Mutating a nanobody against a bacterial tissue inhibitor of metalloproteinase

The target was a tissue inhibitor of metalloproteinase from Bacteroidota, or possibly one domain of it: MKTTITTLILLLTISIKSLACECPEYELKELDNESYEWSDLVVIGNVIKTGTNYQIEVTETLKGKIETEIIYGTITTEDGVFDGSSFFPDNKGEYLFYLKRTMKNEKAFYLYSQCLGTRPLNLESYPIPLRTDKSKPELIAETESWIDELRKRKK

The starting binder was this nanobody: QVQLVESGGGLVQAGGSLRLSCAASGFTYPIFSMRWYRQAPGKEREWVAAIYVSGGSTYYADSVKGRFTISRDNAKNTVYLQMNSLKPEDTAVYYCNVLTFITEVRPYAYWGQGTQVTVSA

Predicted structure:
């Protein structure tokens, strides 16, 4: 009994780590292009509630449209199915968010992928959350340049 | 079963042109993007170009902008890389890559076997 339960827990843990570790590898520019194309909504936003039911106070919309300044995060799809690549912020503060819209009971919720480019903008205070060869100063500079490019794309 | 079949590589003199093709088949999930990478001897593999199925947006690495054009045949799930004004520095094995989302949020990429492009001075 205990041996069987321990084996199942280990297998689940390995499966979860394997899924997280099997994201495609991207160059930073490629990652941001992919994330932009995937997204329904790209925003600069302030995380005001963390965790799996996170909330974002949107400060700037770079792609898409919102009806309210506060939007609601989730880690499950429209059918309520947990997606192991869905993620959530651990820290309050300002982020670049790449979001996919999903509907739950006629209410809009937003998902982001841990395999894509969503990241805190205060990168000096956090570990680099991306698989990248860039140093922190390079990542900060390239993120600022990318945001400026997205501002130009916004019509 | 997923298959990526690359063709069009070869030897060409500097200033010349080549057109690479990659035919994709056997996908269960919709194709999201089709991409080209390259790896020169002794160097890390690098991204070259991408095309997105929805909307047809194209993106290029700075080193190839203005010389290379990525395109696709919507009817055949075939991606092309038109390479013009080729330089010796473009010598590499070129890889087709096709990306799909196997869930709403999980990207998964498939790689071709590669095709050699050699640009002589």
């Amino acid at each position: 009994m205990k041996t069987t339960i321990t084996t199942l827990i280990l297998l689940l843990t390995i499966s979860i780590k394997s899924l997280a570790c099997e994201c495609p590898e991207y160059e930073l520019k490629e990652l941001d292009n992919e994330s932009y194309e995937w997204s329904d909504l790209v925003v600069i936003g302030n995380v005001i509630k963390t965790g799996t039911n996170y909330q974002i106070e949107v400060t700037e919309t770079l792609k898409g449209k919102i009806e309210t300044e506060i939007i609601y995060g989730t880690i499950t799809t429209e059918d309520g199915v947990f997606d192991g690549s869905s993620f959530f912020p651990d820290n309050k503060g300002e982020y670049l968010f790449y979001l996919k819209r999903t509907m739950k009971n006629e209410k809009a919720f937003y998902l982001y992928s841990q395999c894509l480019g969503t990241r805190p903008l205060n990168l000096e205070s956090y570990p680099i959350p991306l698989r990248t060869d860039k140093s922190k100063p390079e990542l900060i500079a390239e993120t600022e340049s990318w945001i400026d490019e997205l501002r130009k794309r916004k019509k | 079963q997923v298959q990526l079949v690359e063709s069009g590589g070869g030897l060409v003199q500097a200033g010349g042109s080549l057109r690479l093709s990659c035919a994709a088949s056997g996908f269960t999930y919709p194709i999201f993007s089709m991409r080209w990478y390259r790896q020169a001897p002794g160097k890390e593999r690098e991204w070259v170009a991408a095309i997105y199925v929805s909307g047809g947006s194209t993106y290029y690495a700075d080193s190839v902008k203005g010389r290379f054009t990525i395109s696709r045949d919507n009817a055949k799930n075939t991606v092309y890389l038109q390479m013009n004004s080729l330089k010796p520095e473009d010598t590499a094995v070129y890889y087709c890559n096709v990306l799909t989302f196997i869930t709403e949020v999980r990207p998964y990429a498939y790689w071709g076997q590669g095709t050699q492009v050699t640009v002589s001075a």

The site had an acidic helical stretch, carrying target E30, E34 and E37 next to W38, and a set of loops bearing P24, Y26, D83, S85, S86 and S113. The nanobody met the helix mainly with CDR1, CDR2 and nearby framework residues, while CDR3 reached across W38 to the loops. Numbering is sequential along each chain, with no antibody scheme.

Every structure and outcome here came from computation, and none was measured at the bench. Each step mutated the template, meaning the best design so far, which at first was the starting nanobody.

The V105->Q + R106->H variant was built first, and it was predicted to be a far weaker binder. In CDR3, V105 had nestled among target W38, D83, S85, S86, L111 and S113, while R106 hydrogen-bonded to S85. The variant could not be placed reliably, so its contacts were unknown, though glutamine may have been too long for that enclosed spot.

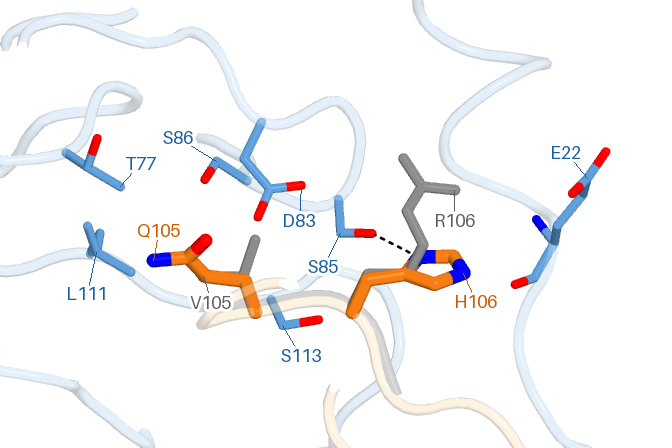
V105->Q + R106->H near target D83, S85, S86 and S113, with old side chains in gray, new ones in orange and target residues in blue. Dashes in these pictures mark polar contacts in a single prediction; the text goes by what most predictions agree on, which may be fewer bonds.

S54->D + F101->V probably impaired binding severely, going by the prediction. Binder S54 in CDR2 had only grazed target E37, whereas F101 in CDR3 lay against W38 and L116. No dependable complex emerged. Putting an acid beside E37 and shrinking a hydrophobic contact were both plausible costs.

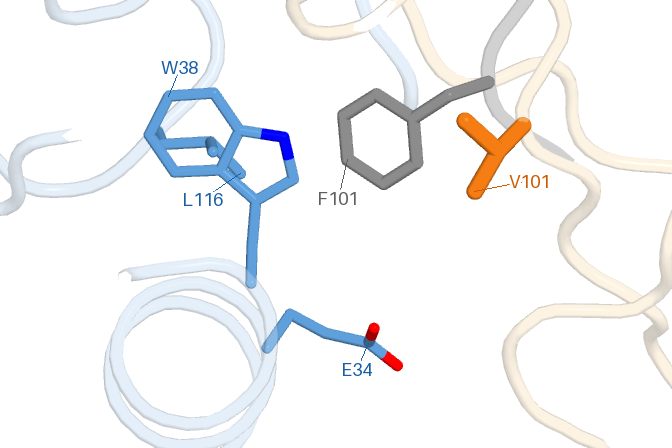
F101->V with target E34, W38 and L116.

Engineered into the template, T103->D + R106->N greatly loosened predicted binding. Binder T103 had hydrogen-bonded to target D83, but the aspartate rested against F82 instead, and N106 kept no stable contact in place of arginine's bond to S85. The nanobody shifted, losing hydrogen bonds from its Y52 and S57 to the helix. Repulsion between the new aspartate and D83 may have contributed.

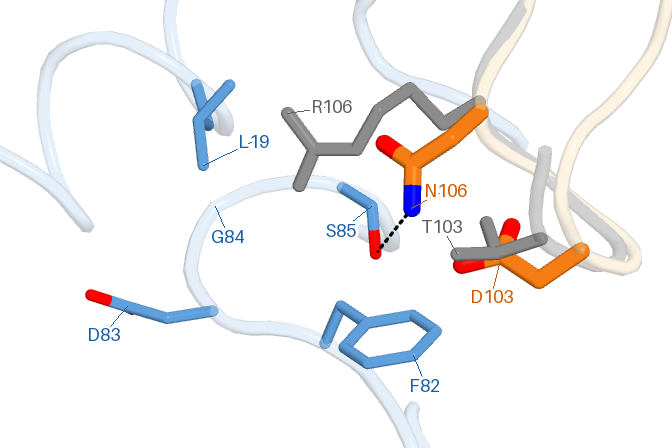
T103->D + R106->N with target F82, D83, G84 and S85.

The next step made Y52->R + S57->A, which was modelled as much the weaker binder. In CDR2, Y52 had lain across target E34 and E37 and hydrogen-bonded to E34, while S57 bonded to E37. The variant had no trustworthy placement. Arginine complements an acidic helix in charge, but that apparently could not replace the ring and the two hydroxyls.

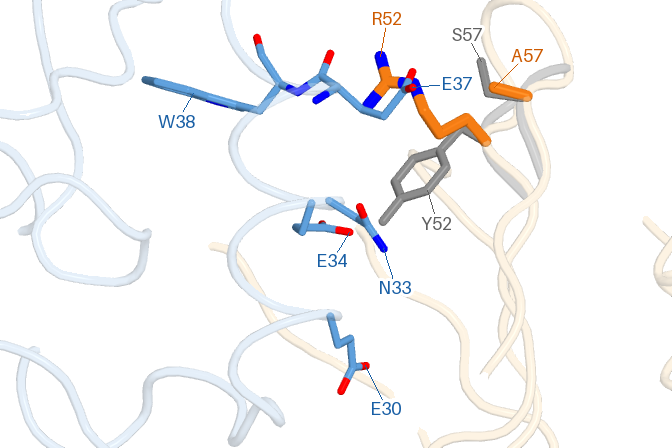
Y52->R + S57->A, laid onto the template's pose, with target E30, E34, E37 and W38.

V105->L + R106->N was predicted to impair binding. Binder L105 kept all of valine's neighbours and its backbone hydrogen bond to target S113. N106, however, gave up arginine's bond to S85 and only brushed E22, S85 and C115. The visible loss was thus at position 106, although crowding by the larger leucine could not be excluded.

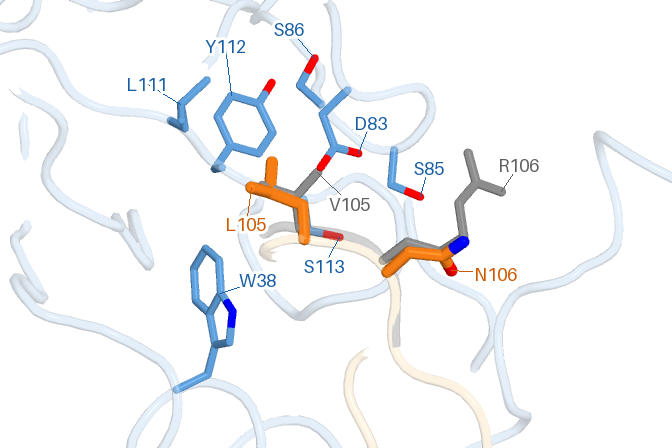
V105->L + R106->N with target W38, D83, S85, L111 and S113.

Introducing Y59->S + F101->N loosened computed binding sharply and left the complex ill-defined. Binder Y59 in CDR2 had leaned on target N33 and E37 and hydrogen-bonded to E37 and R153, while F101 covered W38 and L116. Both rings gave way to small polar side chains, which probably could not cover the same surface.

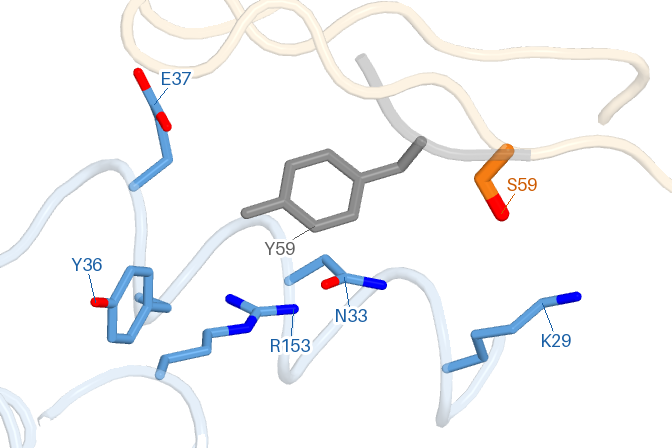
Y59->S with target N33, Y36, E37 and R153.

The E104->L + V105->T variant, built from the same template, was the stronger predicted binder. Threonine is about valine's size and shape, and binder T105 kept most of the old neighbours while its hydroxyl bonded to target D83 and the backbone of S85 and S86. L104 stayed against K100 and kept the backbone bond to W38, and both new residues gained backbone bonds to D83. Satisfying polar groups in the pocket likely helped, as might removing an acid near D83. This variant became the template.

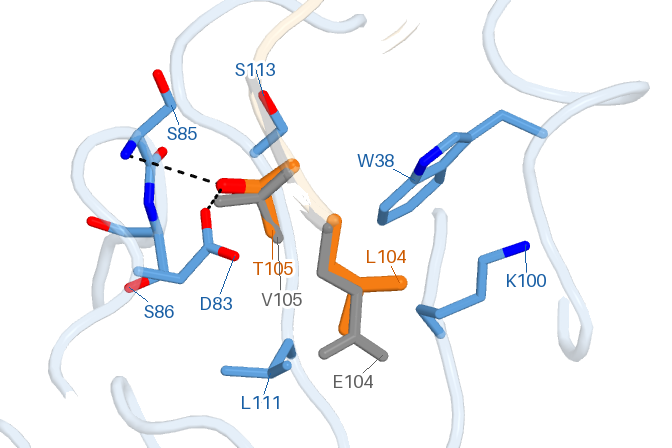
E104->L + V105->T with target W38, D83, S85, S86 and K100.

T103->D + P107->L was expected to impair binding badly relative to the new template. Binder T103 had hydrogen-bonded to target D83, and P107 had sat against P24 and C115. With no reliable arrangement to inspect, the suspects were an acid facing another acid and the loss of proline's restraint on CDR3.

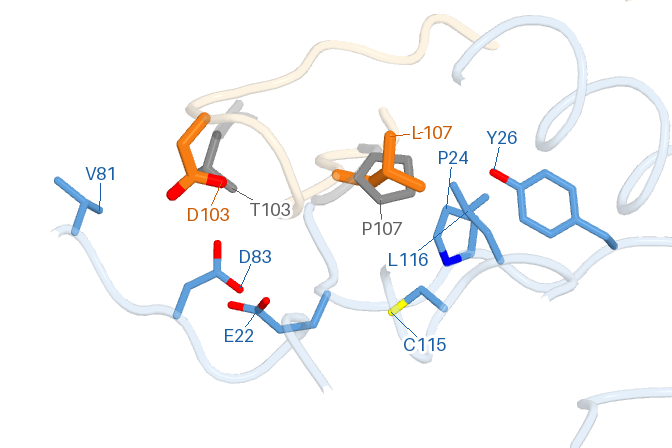
T103->D + P107->L with target P24, D83 and C115.

Placed in the template, Y59->E + T105->N greatly loosened modelled binding, and the new contacts could not be assigned. Glutamate replaced the binder tyrosine that bonded to target E37 and R153, presumably bringing like charges together at E37. Asparagine kept position 105 polar, but may have lacked the shape to reproduce threonine's hydrogen bonds.

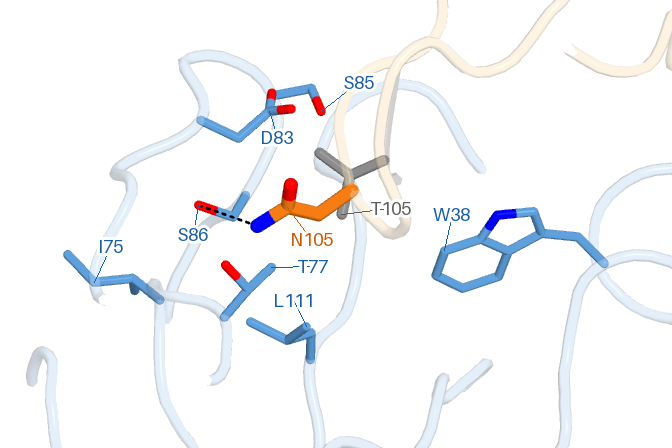
T105->N with target W38, D83, S85 and S86.

The following step produced S57->T + L104->G, a far weaker binder by prediction. Binder T57 still touched target E37 but no longer made serine's hydrogen bond to it. G104 kept the backbone bonds to W38 and D83, yet had no side chain to set against K100. Glycine may also have made the loop more flexible and costlier to order.

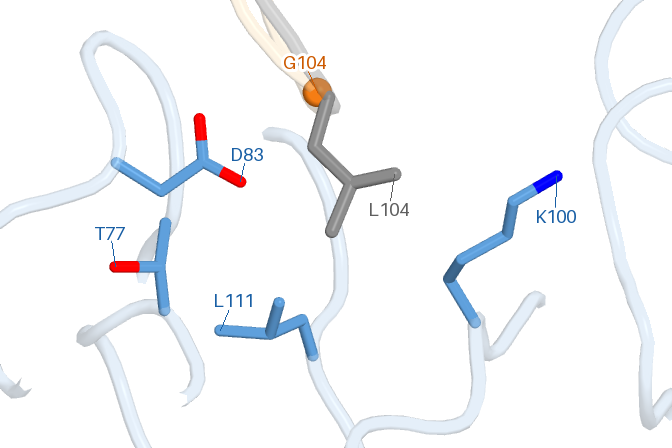
L104->G with target T77, D83, K100 and L111.

S33->E + L104->I was computed to impair binding heavily, and no convincing complex was found. Binder S33 in CDR1 had lain just within reach of target E34, so a longer, negative side chain there was likely repelled. Isoleucine also changed the branching of the residue beside target K100, and its share of the loss was uncertain.

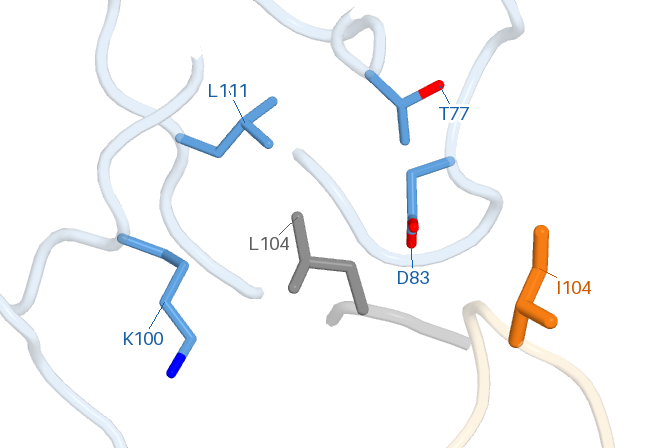
L104->I, laid onto the template's pose, with target T77, D83, K100 and L111.

Engineered into the template, F32->W + A109->M loosened predicted binding. Binder F32 had fitted against target E34, E37 and W38; tryptophan kept only the W38 packing, though it added a hydrogen bond to E34. M109 retained alanine's contact with P24 and also reached Y26. Elsewhere some contacts formed, but binder Y52 lost its bond to the E34 backbone and W47 its packing with E27. The extra bulk may have disturbed the neighbouring fit.

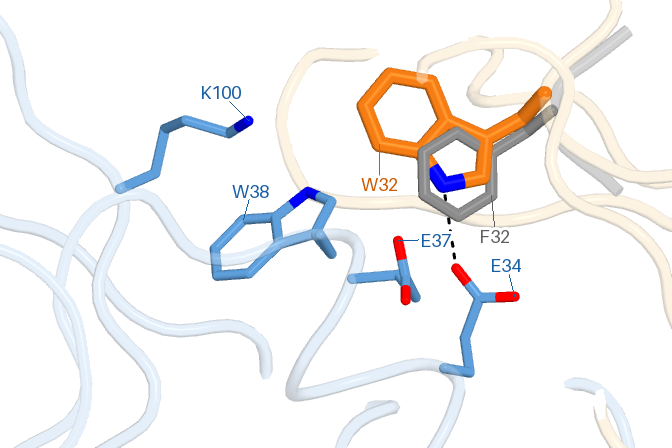
F32->W with target E34, E37, W38 and K100.

The L104->I + R106->V variant was modelled as weaker than its template. Binder I104 kept both backbone bonds and touched target T77 and L111 as well as K100. R106 had formed a salt bridge with E22 in this template, whereas valine merely rested against G84 and S85, and binder T105 lost contact with W38. Those losses perhaps outweighed the added packing.

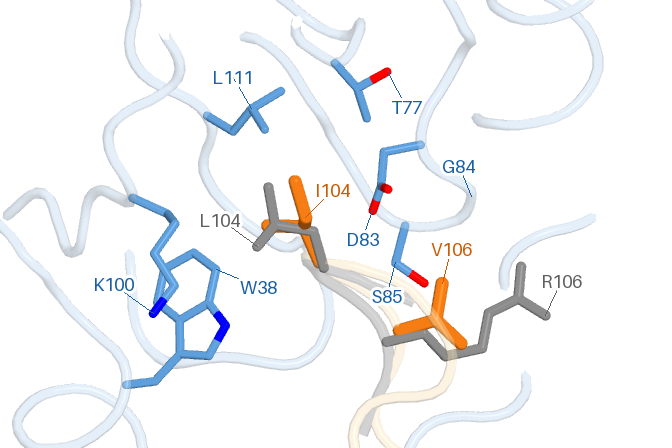
L104->I + R106->V with target T77, G84, S85, K100 and L111.

L99->Y + L104->G probably impaired binding greatly, as predicted here. In CDR3, L99 had contacted target Y26 and E34, whereas tyrosine lay against Y26 and P24, and binder A109 lost its own contact with P24. G104 again gave up K100. A new salt bridge from binder R35 to target E34 evidently did not compensate.

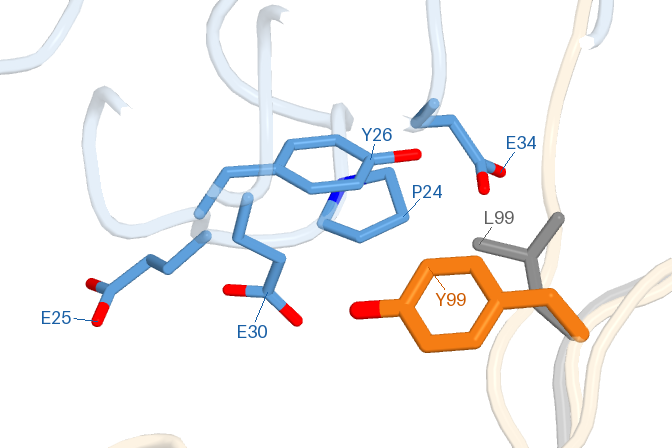
L99->Y with target P24, Y26, E30 and E34.

Putting F101->L + T105->Y into the template loosened computed binding drastically, leaving the nanobody's position uncertain. Tyrosine was probably too large for the pocket where binder T105 bonded to target D83, S85 and S86. Leucine, meanwhile, remained hydrophobic but removed the aromatic ring beside W38 and L116.

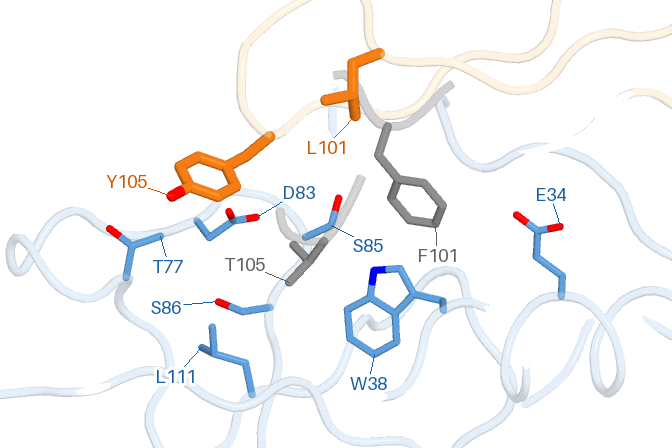
F101->L + T105->Y, laid onto the template's pose, with target W38, D83, S85 and S86.

The L99->V + T103->S variant came next, and it was the stronger binder in the prediction. Binder V99 drew back to a glancing contact with target Y26 and E34, while S103 preserved the hydrogen bond to D83. Binder S33 gained a hydrogen bond to E34 and R35 settled against Y26, although framework E44 came close to the like-charged target D133. The smaller valine may have let its neighbours approach the target, but neither mutation was tested alone. Both were carried into the new template.

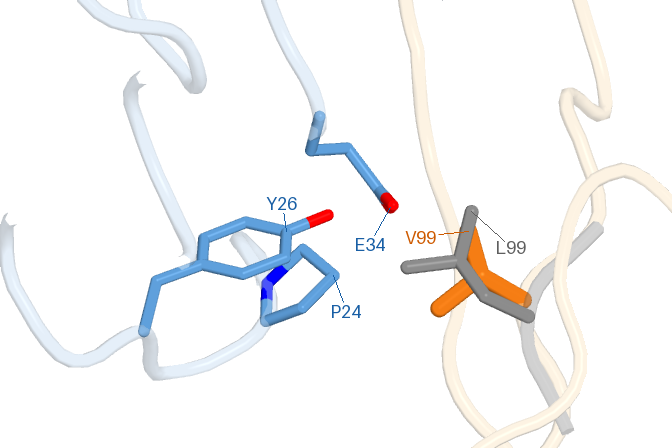
L99->V with target P24, Y26 and E34.

Y59->H + P107->T was predicted to impair binding severely. Binder H59 hydrogen-bonded to target N33 and E37 but lacked tyrosine's bond to R153. T107 only skimmed C21 and P24, where proline had sat firmly against P24 and C115. Binder F101 also lost L116, and L104 lost T77, suggesting that the disturbance spread along CDR3.

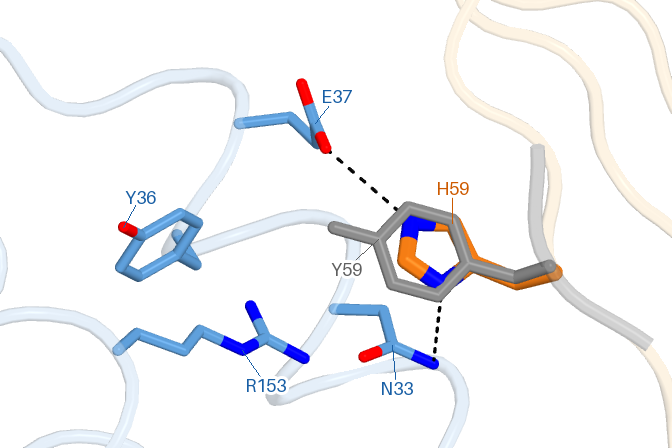
Y59->H with target N33, Y36, E37 and R153.

Engineered into the template, Y59->W + T105->Q greatly loosened modelled binding. Binder W59 kept the bond to target E37 and touched N33, W146 and R153, but no longer hydrogen-bonded to R153. Q105 lay against L111 and S113 and bonded to the Y112 backbone, abandoning threonine's bonds to D83 and S86. Binder L104 lost its backbone bond to D83 too, so the new contacts seemed a poor exchange for the hold on that loop.

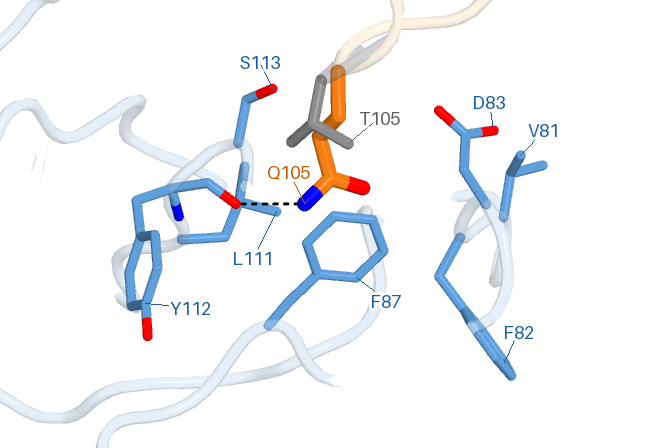
T105->Q with target D83, L111, Y112 and S113.

The best design overall carried L99->V + T103->S + E104->L + V105->T and was predicted to bind far better than the start, with a confidently modelled interface: QVQLVESGGGLVQAGGSLRLSCAASGFTYPIFSMRWYRQAPGKEREWVAAIYVSGGSTYYADSVKGRFTISRDNAKNTVYLQMNSLKPEDTAVYYCNVVTFISLTRPYAYWGQGTQVTVSA

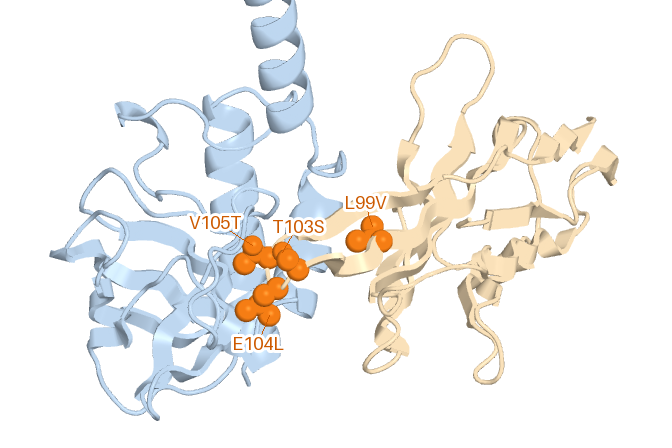
The final complex, with the target in pale blue, the binder in pale orange and the side chains that differ from the start as orange spheres.

Because the mutations came in pairs, the preferences at single positions remained inferences. In CDR3, the predictions favored a compact threonine at 105, able to hydrogen-bond with target D83 and the adjoining backbone. Around it they favored a small hydroxyl side chain at 103, leucine at 104, arginine at 106 for target E22, proline at 107 against P24 and C115, and a modest valine at 99. Along the helix, they favored binder F32 and F101 against target W38, and Y52, S57 and Y59 as hydrogen-bond partners for E34, E37 and R153. Binder R35, Y37 and W47 gathered around target E30, and D62 paired with K29, but these were never varied.

The predictions disfavored designs that added acids facing target E34, E37 or D83, replaced the interface aromatics, put glycine at binder 104, or enlarged position 105. What they favored for this target was aromatic and hydroxyl groups along its acidic helix, and a small, closely fitting polar side chain in the pocket beside D83.